# Mutating a minibinder against an arsenate reductase chaperone

The target was the respiratory arsenate reductase cytoplasmic chaperone from Bacillaceae.

Target sequence: MVTMQTDSLISKRAEIYRLLSLMYKEPGEDLSLFVHLLKETLKEMDDEALLKISDEMNGIVADENQSLTDYEIEYARLFVGPFKLLAPPYSSIYLEDKWEVMGRSTQTIESFYQRGGLCVQSMHSKPADHISIQFEFIYYLNYKLIETGDLEYLELQKEFLYRILTHWIPKFNAAIQEHAELAIYKHLGNLTERFIQLDYSSL

Starting minibinder: MEELIEKYKEKILEAVKEIKAQGEDKSTLLSSDDDKNPFLLFVESDVKKGRYKVTIVLNDEIGILEYNDDLKLVKYEKKKFLR

Predicted starting complex, target first:
Amino acid sequence: MVTMQTDSLISKRAEIYRLLSLMYKEPGEDLSLFVHLLKETLKEMDDEALLKISDEMNGIVADENQSLTDYEIEYARLFVGPFKLLAPPYSSIYLEDKWEVMGRSTQTIESFYQRGGLCVQSMHSKPADHISIQFEFIYYLNYKLIETGDLEYLELQKEFLYRILTHWIPKFNAAIQEHAELAIYKHLGNLTERFIQLDYSSL
Amino acid sequence: MEELIEKYKEKILEAVKEIKAQGEDKSTLLSSDDDKNPFLLFVESDVKKGRYKVTIVLNDEIGILEYNDDLKLVKYEKKKFLR
């Protein structure tokens, strides 16, 4: 049974996943707002390291010497690339076939979406395993958990974190740390990895 | 919110049409990757009642629309996300 205190934690988790999803999309003028909202939500959580990272990100986006164009160029170079993807934001890149054979070969990302009752439309621009869609999925599961009270939505999140996110996010962050040239994306990667680890351990 | 709903009215209706055509209760997620106003859009069907709920998350607002089987908007509400 979801309690009132559990609902507050669930909504904070959902907000963080929403903001992370947005930050792994092409940067726009709202990036500084997303960083601010992330910091405000993290103040309500009990983890000093996450708050410190978000403080550093907030300082960076407030810096008048960094332009939106600088963020757009780095995003394209790091995550999109015309020739070589340096830190591709797709779980399939980082997951080995052996993992899929050893227990995950019958549970693709799309099968998780279907188990949550979500029919993901064919996206012309992004594969279903893009990090932003995976985080949107968790946001959706939290919305349904609060709306319905059905704990299956929480159990599905635990399984998705265990089988998918905790296995590829650290490798993705390592690629970000190796290749990113702007500190904002290095911090985003570190914040993402720590949050996923903490979120999995708290469920 | 209302401006986004009007701008994407045809895409929203197409998503409702597509989920209605499946003939069973389902949910669809649409994400805007290249929109200067990023939003999340969920479409959920209740085929037995002939109702189709569209939930739009834009920043900290949630817009909820309900359509009937004739694809007419029969309910709209707006609220803060989970607060």

All structures and outcomes here were predicted by a model, and none was measured.

## Variant 1: T to W at position 55

Once T to W at position 55 was in the binder's sequence, predicted affinity was lower. T55, on the third strand, had rested against the target's Y143. With tryptophan there, the model could not place the binder reliably. The large ring may not have fitted beside that tyrosine, but there were no dependable contacts to check. The starting design stayed.

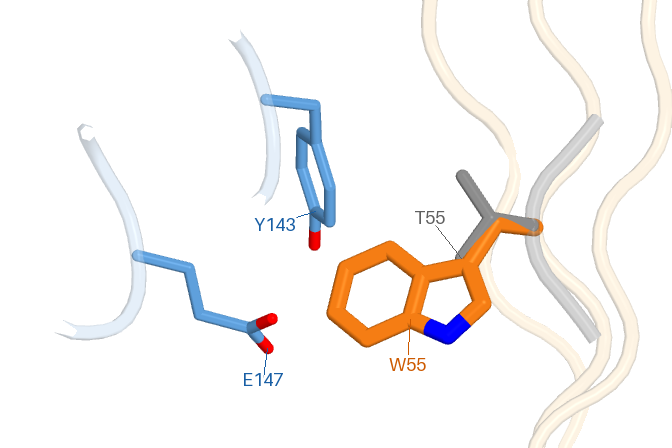
T to W at position 55, with the old side chain gray, the new one orange, and target residues Y143 and E147 blue. The close-ups each come from a single predicted structure, whose polar contacts are dashed; the text goes by what most predictions agree on, which may be fewer bonds.

## Variant 2: D to P at position 35

Think of D to P at position 35 as a large upgrade to predicted binding. The aspartate, in a binder loop, had no steady partner, and proline only grazed the target's E26, P27 and G28. The binder's P38 also lost contact with target L22.

Such light contacts hardly explained the gain. Proline restricts the backbone and may have steadied the loop, while removing a negative charge near target E26 may also have helped. This became the best design so far.

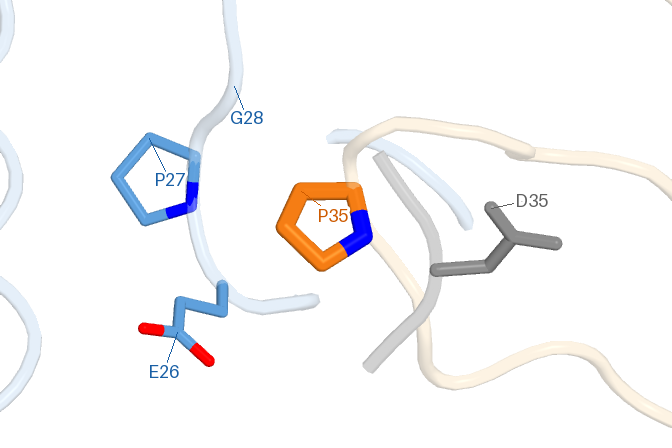
D to P at position 35 near target E26, P27 and G28, with the old binder laid onto the new pose.

## Variant 3: L to G at position 58

Under L to G at position 58, the binder's computed affinity moved upward. The leucine had made no lasting target contact, whereas glycine's backbone hydrogen-bonded to target R18, taking over from the binder's N59. N59 now bonded to target D30, and binder F81 and P35 settled against target R18 and E26, respectively. Glycine's flexibility probably let its loop sit more comfortably. The mutation was carried forward.

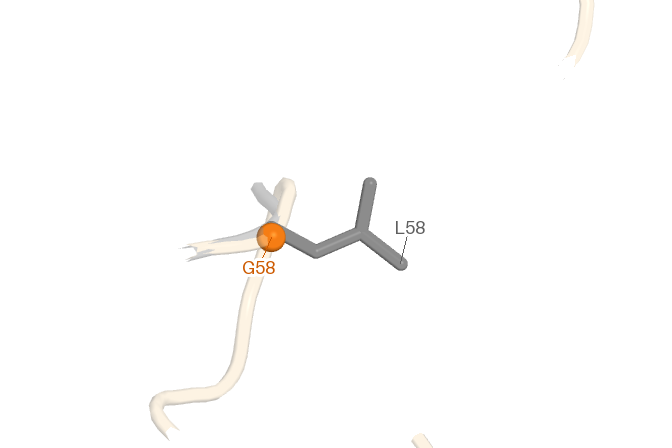
L to G at position 58, with no target residue close enough to draw.

## Variant 4: Positions 18, 27, 81 and 82

Given E to M at position 18, S to A at 27, F to V at 81 and L to K at 82, the model expected improved binding. On the binder's first helix, M18 lay against target C119, a nonpolar pairing, where glutamate had only brushed target S122. On its first strand, A27 gave up serine's hydrogen bond to target Y140 but kept contact with the ring, along with backbone hydrogen bonds to target G117 and C119.

Binder V81 lost phenylalanine's contact with target R18, and position 82 had no steady partner before or after. Target Y143 switched its hydrogen bond from binder T55 to E44. No single mutation could be credited, and all four entered the best design so far.

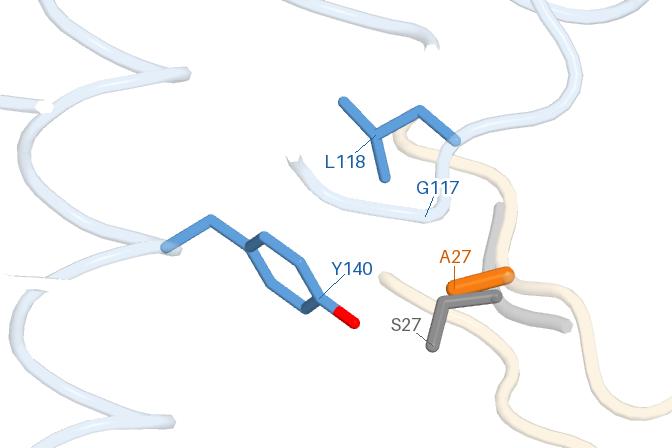
S to A at position 27, with target G117, L118 and Y140.

## Variant 5: I to M at position 19

Once I to M at position 19 was in place, predicted affinity was essentially unchanged. Both hydrophobic side chains only just reached target C119 from the first helix. Binder E14 and M18 gained contact with target M123, while binder P35 eased away from target E26. The mutation was not kept.

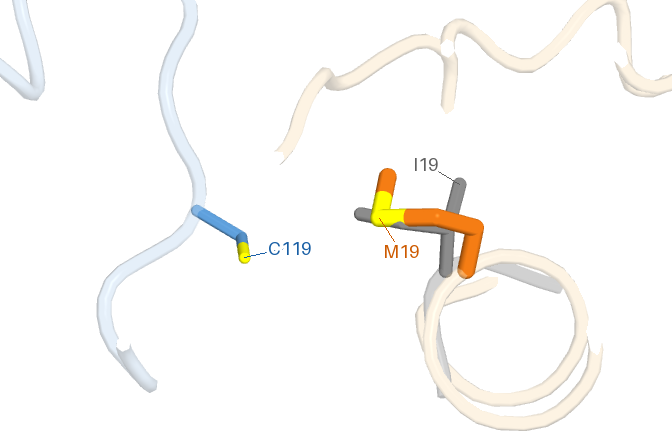
I to M at position 19, beside target C119.

## Variant 6: Positions 27, 29, 30 and 83

Together, A to V at position 27, L to I at 29, L to R at 30 and R to E at 83 were a large downgrade to modelled binding. The binder's R83 had touched target L37 and formed a salt bridge with target E15. Glutamate did neither, plausibly because E15 repelled it.

On the binder's first strand, V27 kept the backbone bonds and added contact with target L118, I29 traded target E136 for Y140, and position 30 stayed peripheral. The following loop lost its bonds to target K25, S125 and K126. Charge reversal or crowding along the strand could have been responsible, and the whole set was dropped.

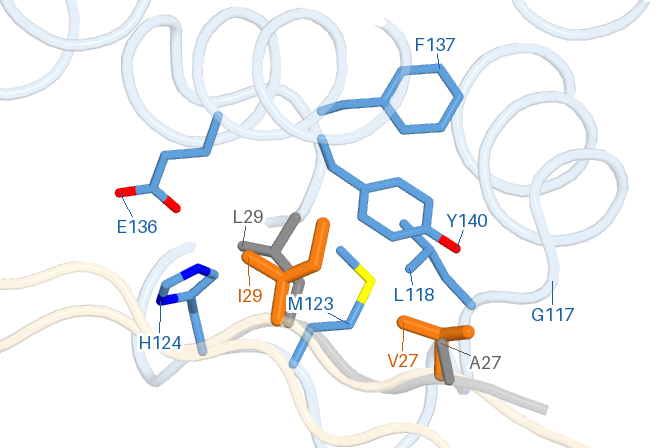
L to I at position 29 and A to V at 27, with target residues including L118, E136 and Y140.

## Variant 7: D to Y at position 33

Under D to Y at position 33, predicted affinity moved sharply downward. This loop aspartate had hydrogen-bonded to target S125 and formed a salt bridge with target K126. Tyrosine managed only a backbone bond to S125, and the binder also lost links to target K25, E26 and R18. The bulky ring may have disturbed how the loops sat. Aspartate stayed.

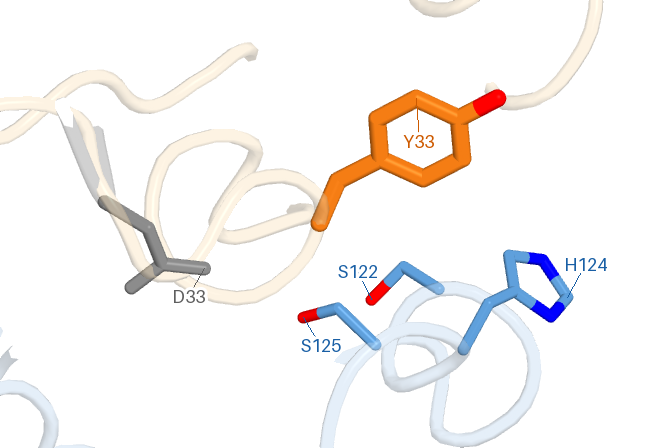
D to Y at position 33 near target S122, H124 and S125, with the old binder laid onto the new pose.

## Variant 8: Positions 18, 24, 57 and 81

Given M to E at position 18, E to K at 24, V to L at 57 and V to K at 81, the model expected greatly diminished binding. Binder E18 exchanged contact with target C119 for a hydrogen bond to target Q121, while position 24 remained uninvolved. The larger L57 shifted from target R18 toward Y143, and binder K81 put a positive charge near R18.

Hydrogen bonds to target R18 and Y143 disappeared. Repulsion and crowding were both plausible causes, though neither was isolated. None of the mutations was kept.

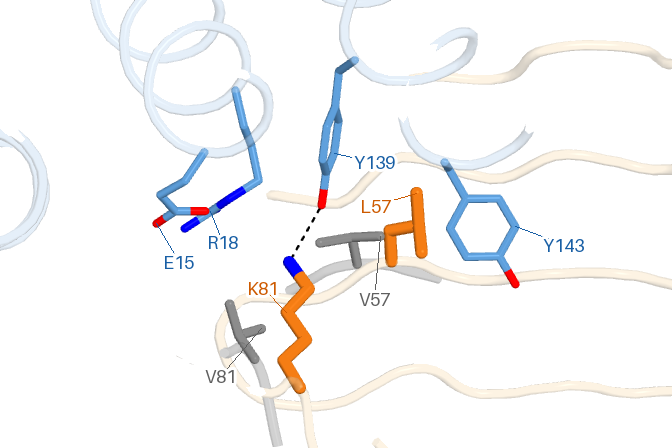
V to L at position 57 and V to K at 81, with target E15, R18, Y139 and Y143.

## Variant 9: L to T at position 29

Once L to T at position 29 was in the sequence, computed affinity was about the same. Threonine preserved leucine's contacts with target L118 and E136, reached Y140 and hydrogen-bonded to E136. The binder's first helix gained contact with target M123, but links to target R18 and Y143 were lost, perhaps cancelling the benefit. Leucine remained.

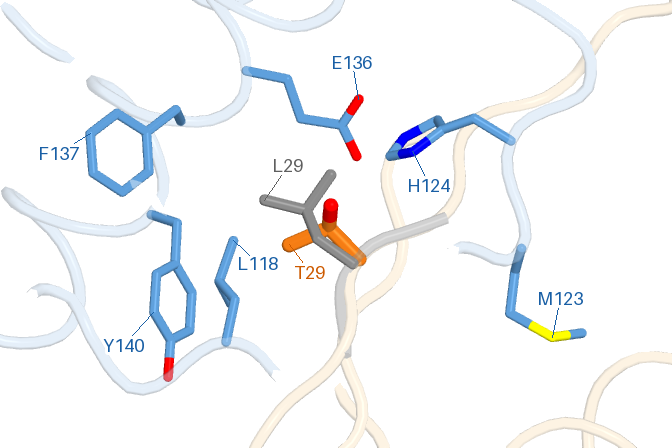
L to T at position 29, with target residues including L118, E136 and Y140.

## Variant 10: P to K at position 35

Think of P to K at position 35 as a downgrade to predicted binding. Lysine kept proline's contact with target E26 and added salt bridges to target E26 and E72, yet binder V57 and G58 let go of target R18, and binder E44 lost its bond to target Y143. Proline had now outperformed both an acid and a base, suggesting that loop shape mattered more than charge. It stayed.

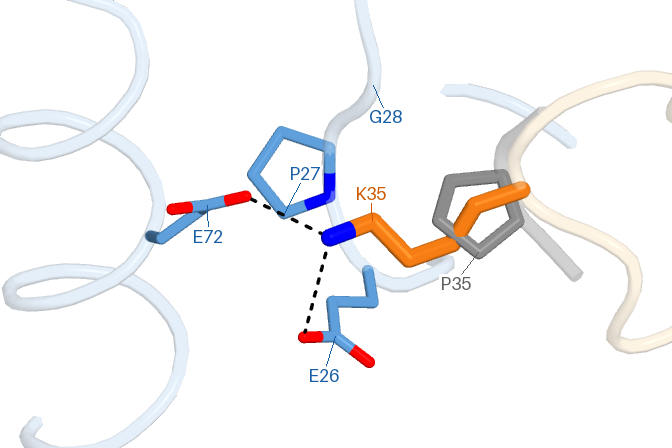
P to K at position 35, with target E26, P27, G28 and E72.

## Variant 11: D to S at position 33

Under D to S at position 33, modelled affinity hardly moved. Serine gave up aspartate's bonds to target S125 and K126 and only skimmed target E26. The salt bridge therefore seemed dispensable, which made bulk the likelier reason for tyrosine's earlier result. The best design so far kept aspartate.

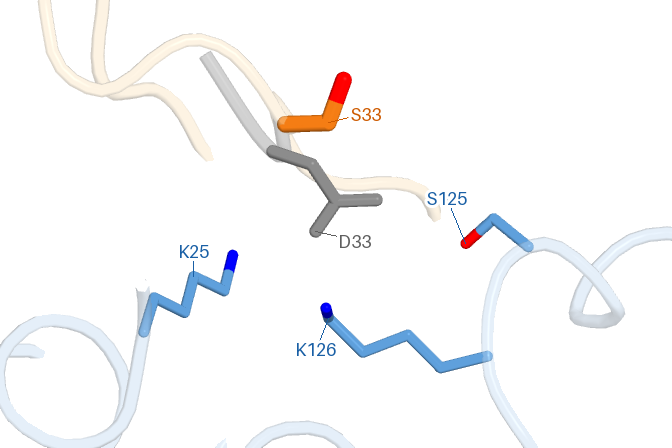
D to S at position 33, with target K25, S125 and K126.

## Variant 12: Positions 26, 28, 32 and 42

Given K to S at position 26, T to D at 28, S to N at 32 and F to I at 42, the model expected largely unaltered binding. On the binder's second strand, isoleucine met target Y139, Y140 and Y143 as phenylalanine had, suggesting that another sizeable hydrophobic group could serve.

Binder position 26 stayed marginal, and D28 gained a hydrogen bond to target S122. Binder N32 lost the backbone bond to target K25, which formed a salt bridge with binder D33. The set was not adopted.

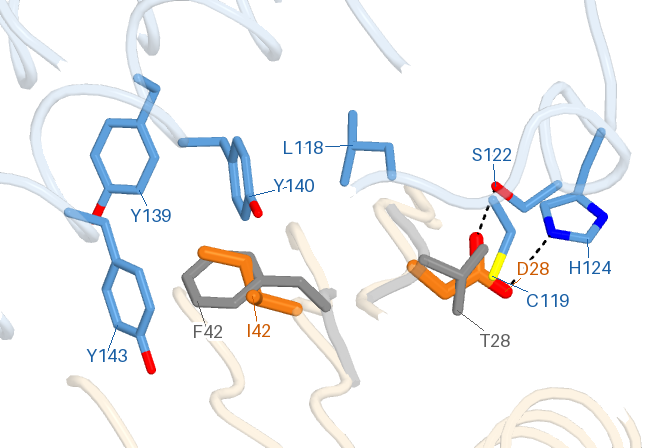
F to I at position 42 and T to D at 28, with target residues including S122, Y139, Y140 and Y143.

## Variant 13: K to N at position 26

With K to N at position 26 in the sequence, predicted affinity stayed about level. The loop lysine had lightly touched target G117, whereas asparagine hydrogen-bonded to the backbone of target C119. Binder E44 lost its bond to target Y143, possibly offsetting that gain. Lysine was retained.

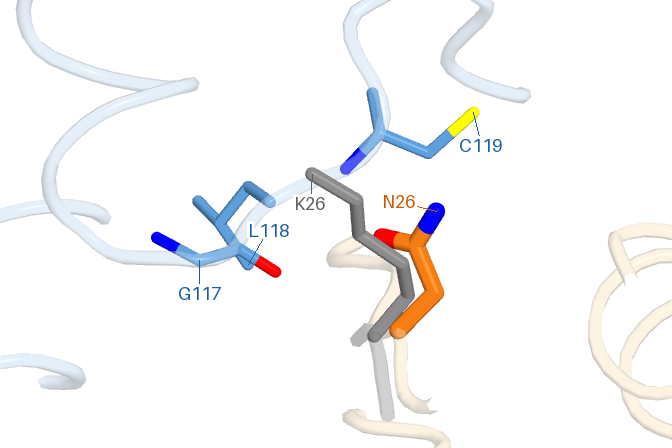
K to N at position 26, with target G117, L118 and C119.

## Variant 14: Positions 26, 27, 42 and 59

The combination of K to A at position 26, A to V at 27, F to A at 42 and N to A at 59 was a severe downgrade to expected binding. The model found no trustworthy placement for the binder, so the new contacts were unknown.

Binder F42 had covered target Y139, Y140 and Y143, and binder N59 had engaged target D30 and L33. Trimming them could have removed support, or valine could have crowded position 27. The variant was discarded.

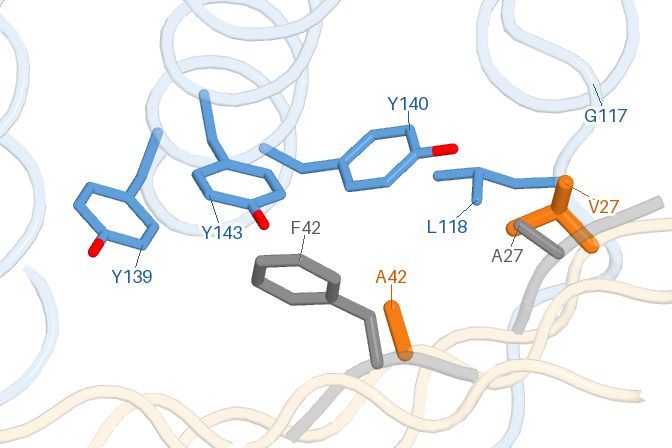
A to V at position 27 and F to A at 42, with target G117, L118, Y139, Y140 and Y143.

## Variant 15: A to F at position 27

Under A to F at position 27, computed affinity moved steeply downward. Phenylalanine kept alanine's backbone bonds and contact with target Y140, and also pressed against target G117, L118 and F137. However, binder E44 and K53 lost their hydrogen bonds to target Y143, as did binder G58 to target R18. The ring probably nudged the rest of the binder out of position. Alanine stayed.

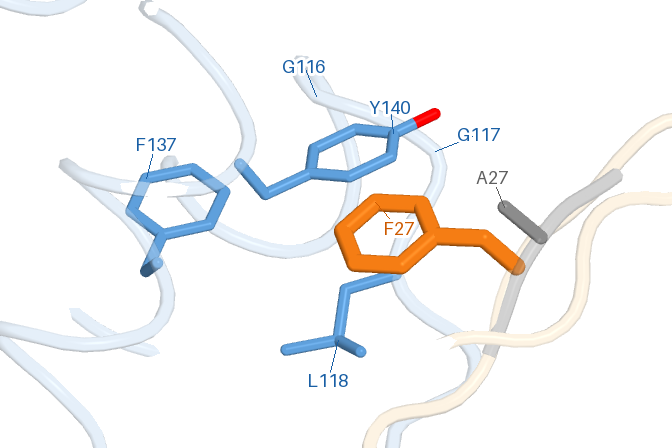
A to F at position 27, with target G116, G117, L118, F137 and Y140.

## Variant 16: V to A at position 81

Given V to A at position 81, the model expected much the same binding. Valine had only grazed target E15, and alanine had no steady partner, so this loop side chain apparently contributed little. Binder V57 and G58 lost their links to target R18 without a clear penalty, suggesting that those losses alone did not explain earlier declines. Valine remained.

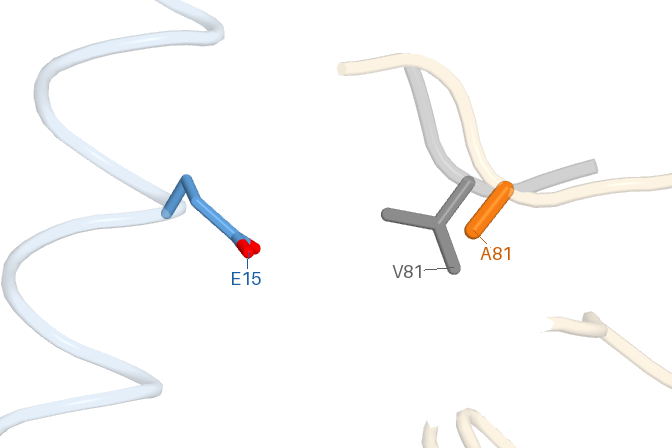
V to A at position 81, near target E15.

## Variant 17: A to G at position 27

Once A to G at position 27 was in place, predicted affinity was roughly unchanged. Glycine lost the contact with target Y140 but preserved the backbone bonds to target G117 and C119, while binder T55 gained a hydrogen bond to target Y143. Backbone pairing seemed to matter more than alanine's methyl group. The mutation was not carried forward.

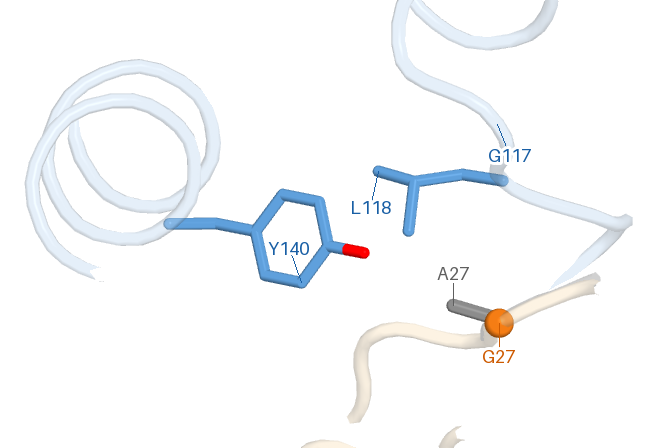
A to G at position 27, with target G117, L118 and Y140.

## What this target wants from a binder

The overall best design was variant 4, predicted to bind far better than the start. It carried the new residues M18, A27, P35, G58, V81 and K82.

Final sequence: MEELIEKYKEKILEAVKMIKAQGEDKATLLSSDDPKNPFLLFVESDVKKGRYKVTIVGNDEIGILEYNDDLKLVKYEKKKVKR

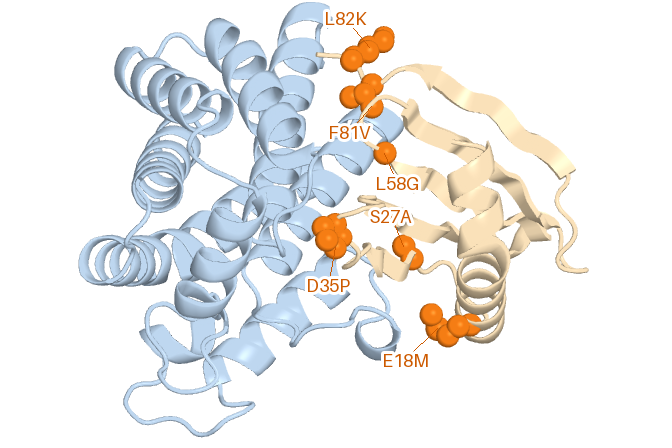
The final complex, with the target pale blue, the binder pale orange and side chains that differ from the start as orange spheres.

The predictions favored a binder strand paired with the backbone of target G117 and C119, with a small residue at position 27 and leucine or threonine at 29. Hydrophobic side chains at binder positions 40, 42 and 57 covered the target's tyrosine-rich helix, bordered by salt bridges from binder E44 to target K144 and binder K53 to target E147. Binder M18 met target C119, and binder R83 paired with target E15.

The clearest single gains came from loop residues that shape the backbone, proline at 35 and glycine at 58. The predictions disfavored large aromatics at 27, 33 and 55, and lysine at 35. Valine at 27, alanine at 42, lysine at 81 and glutamate at 83 were also suspect, though they appeared only alongside other mutations.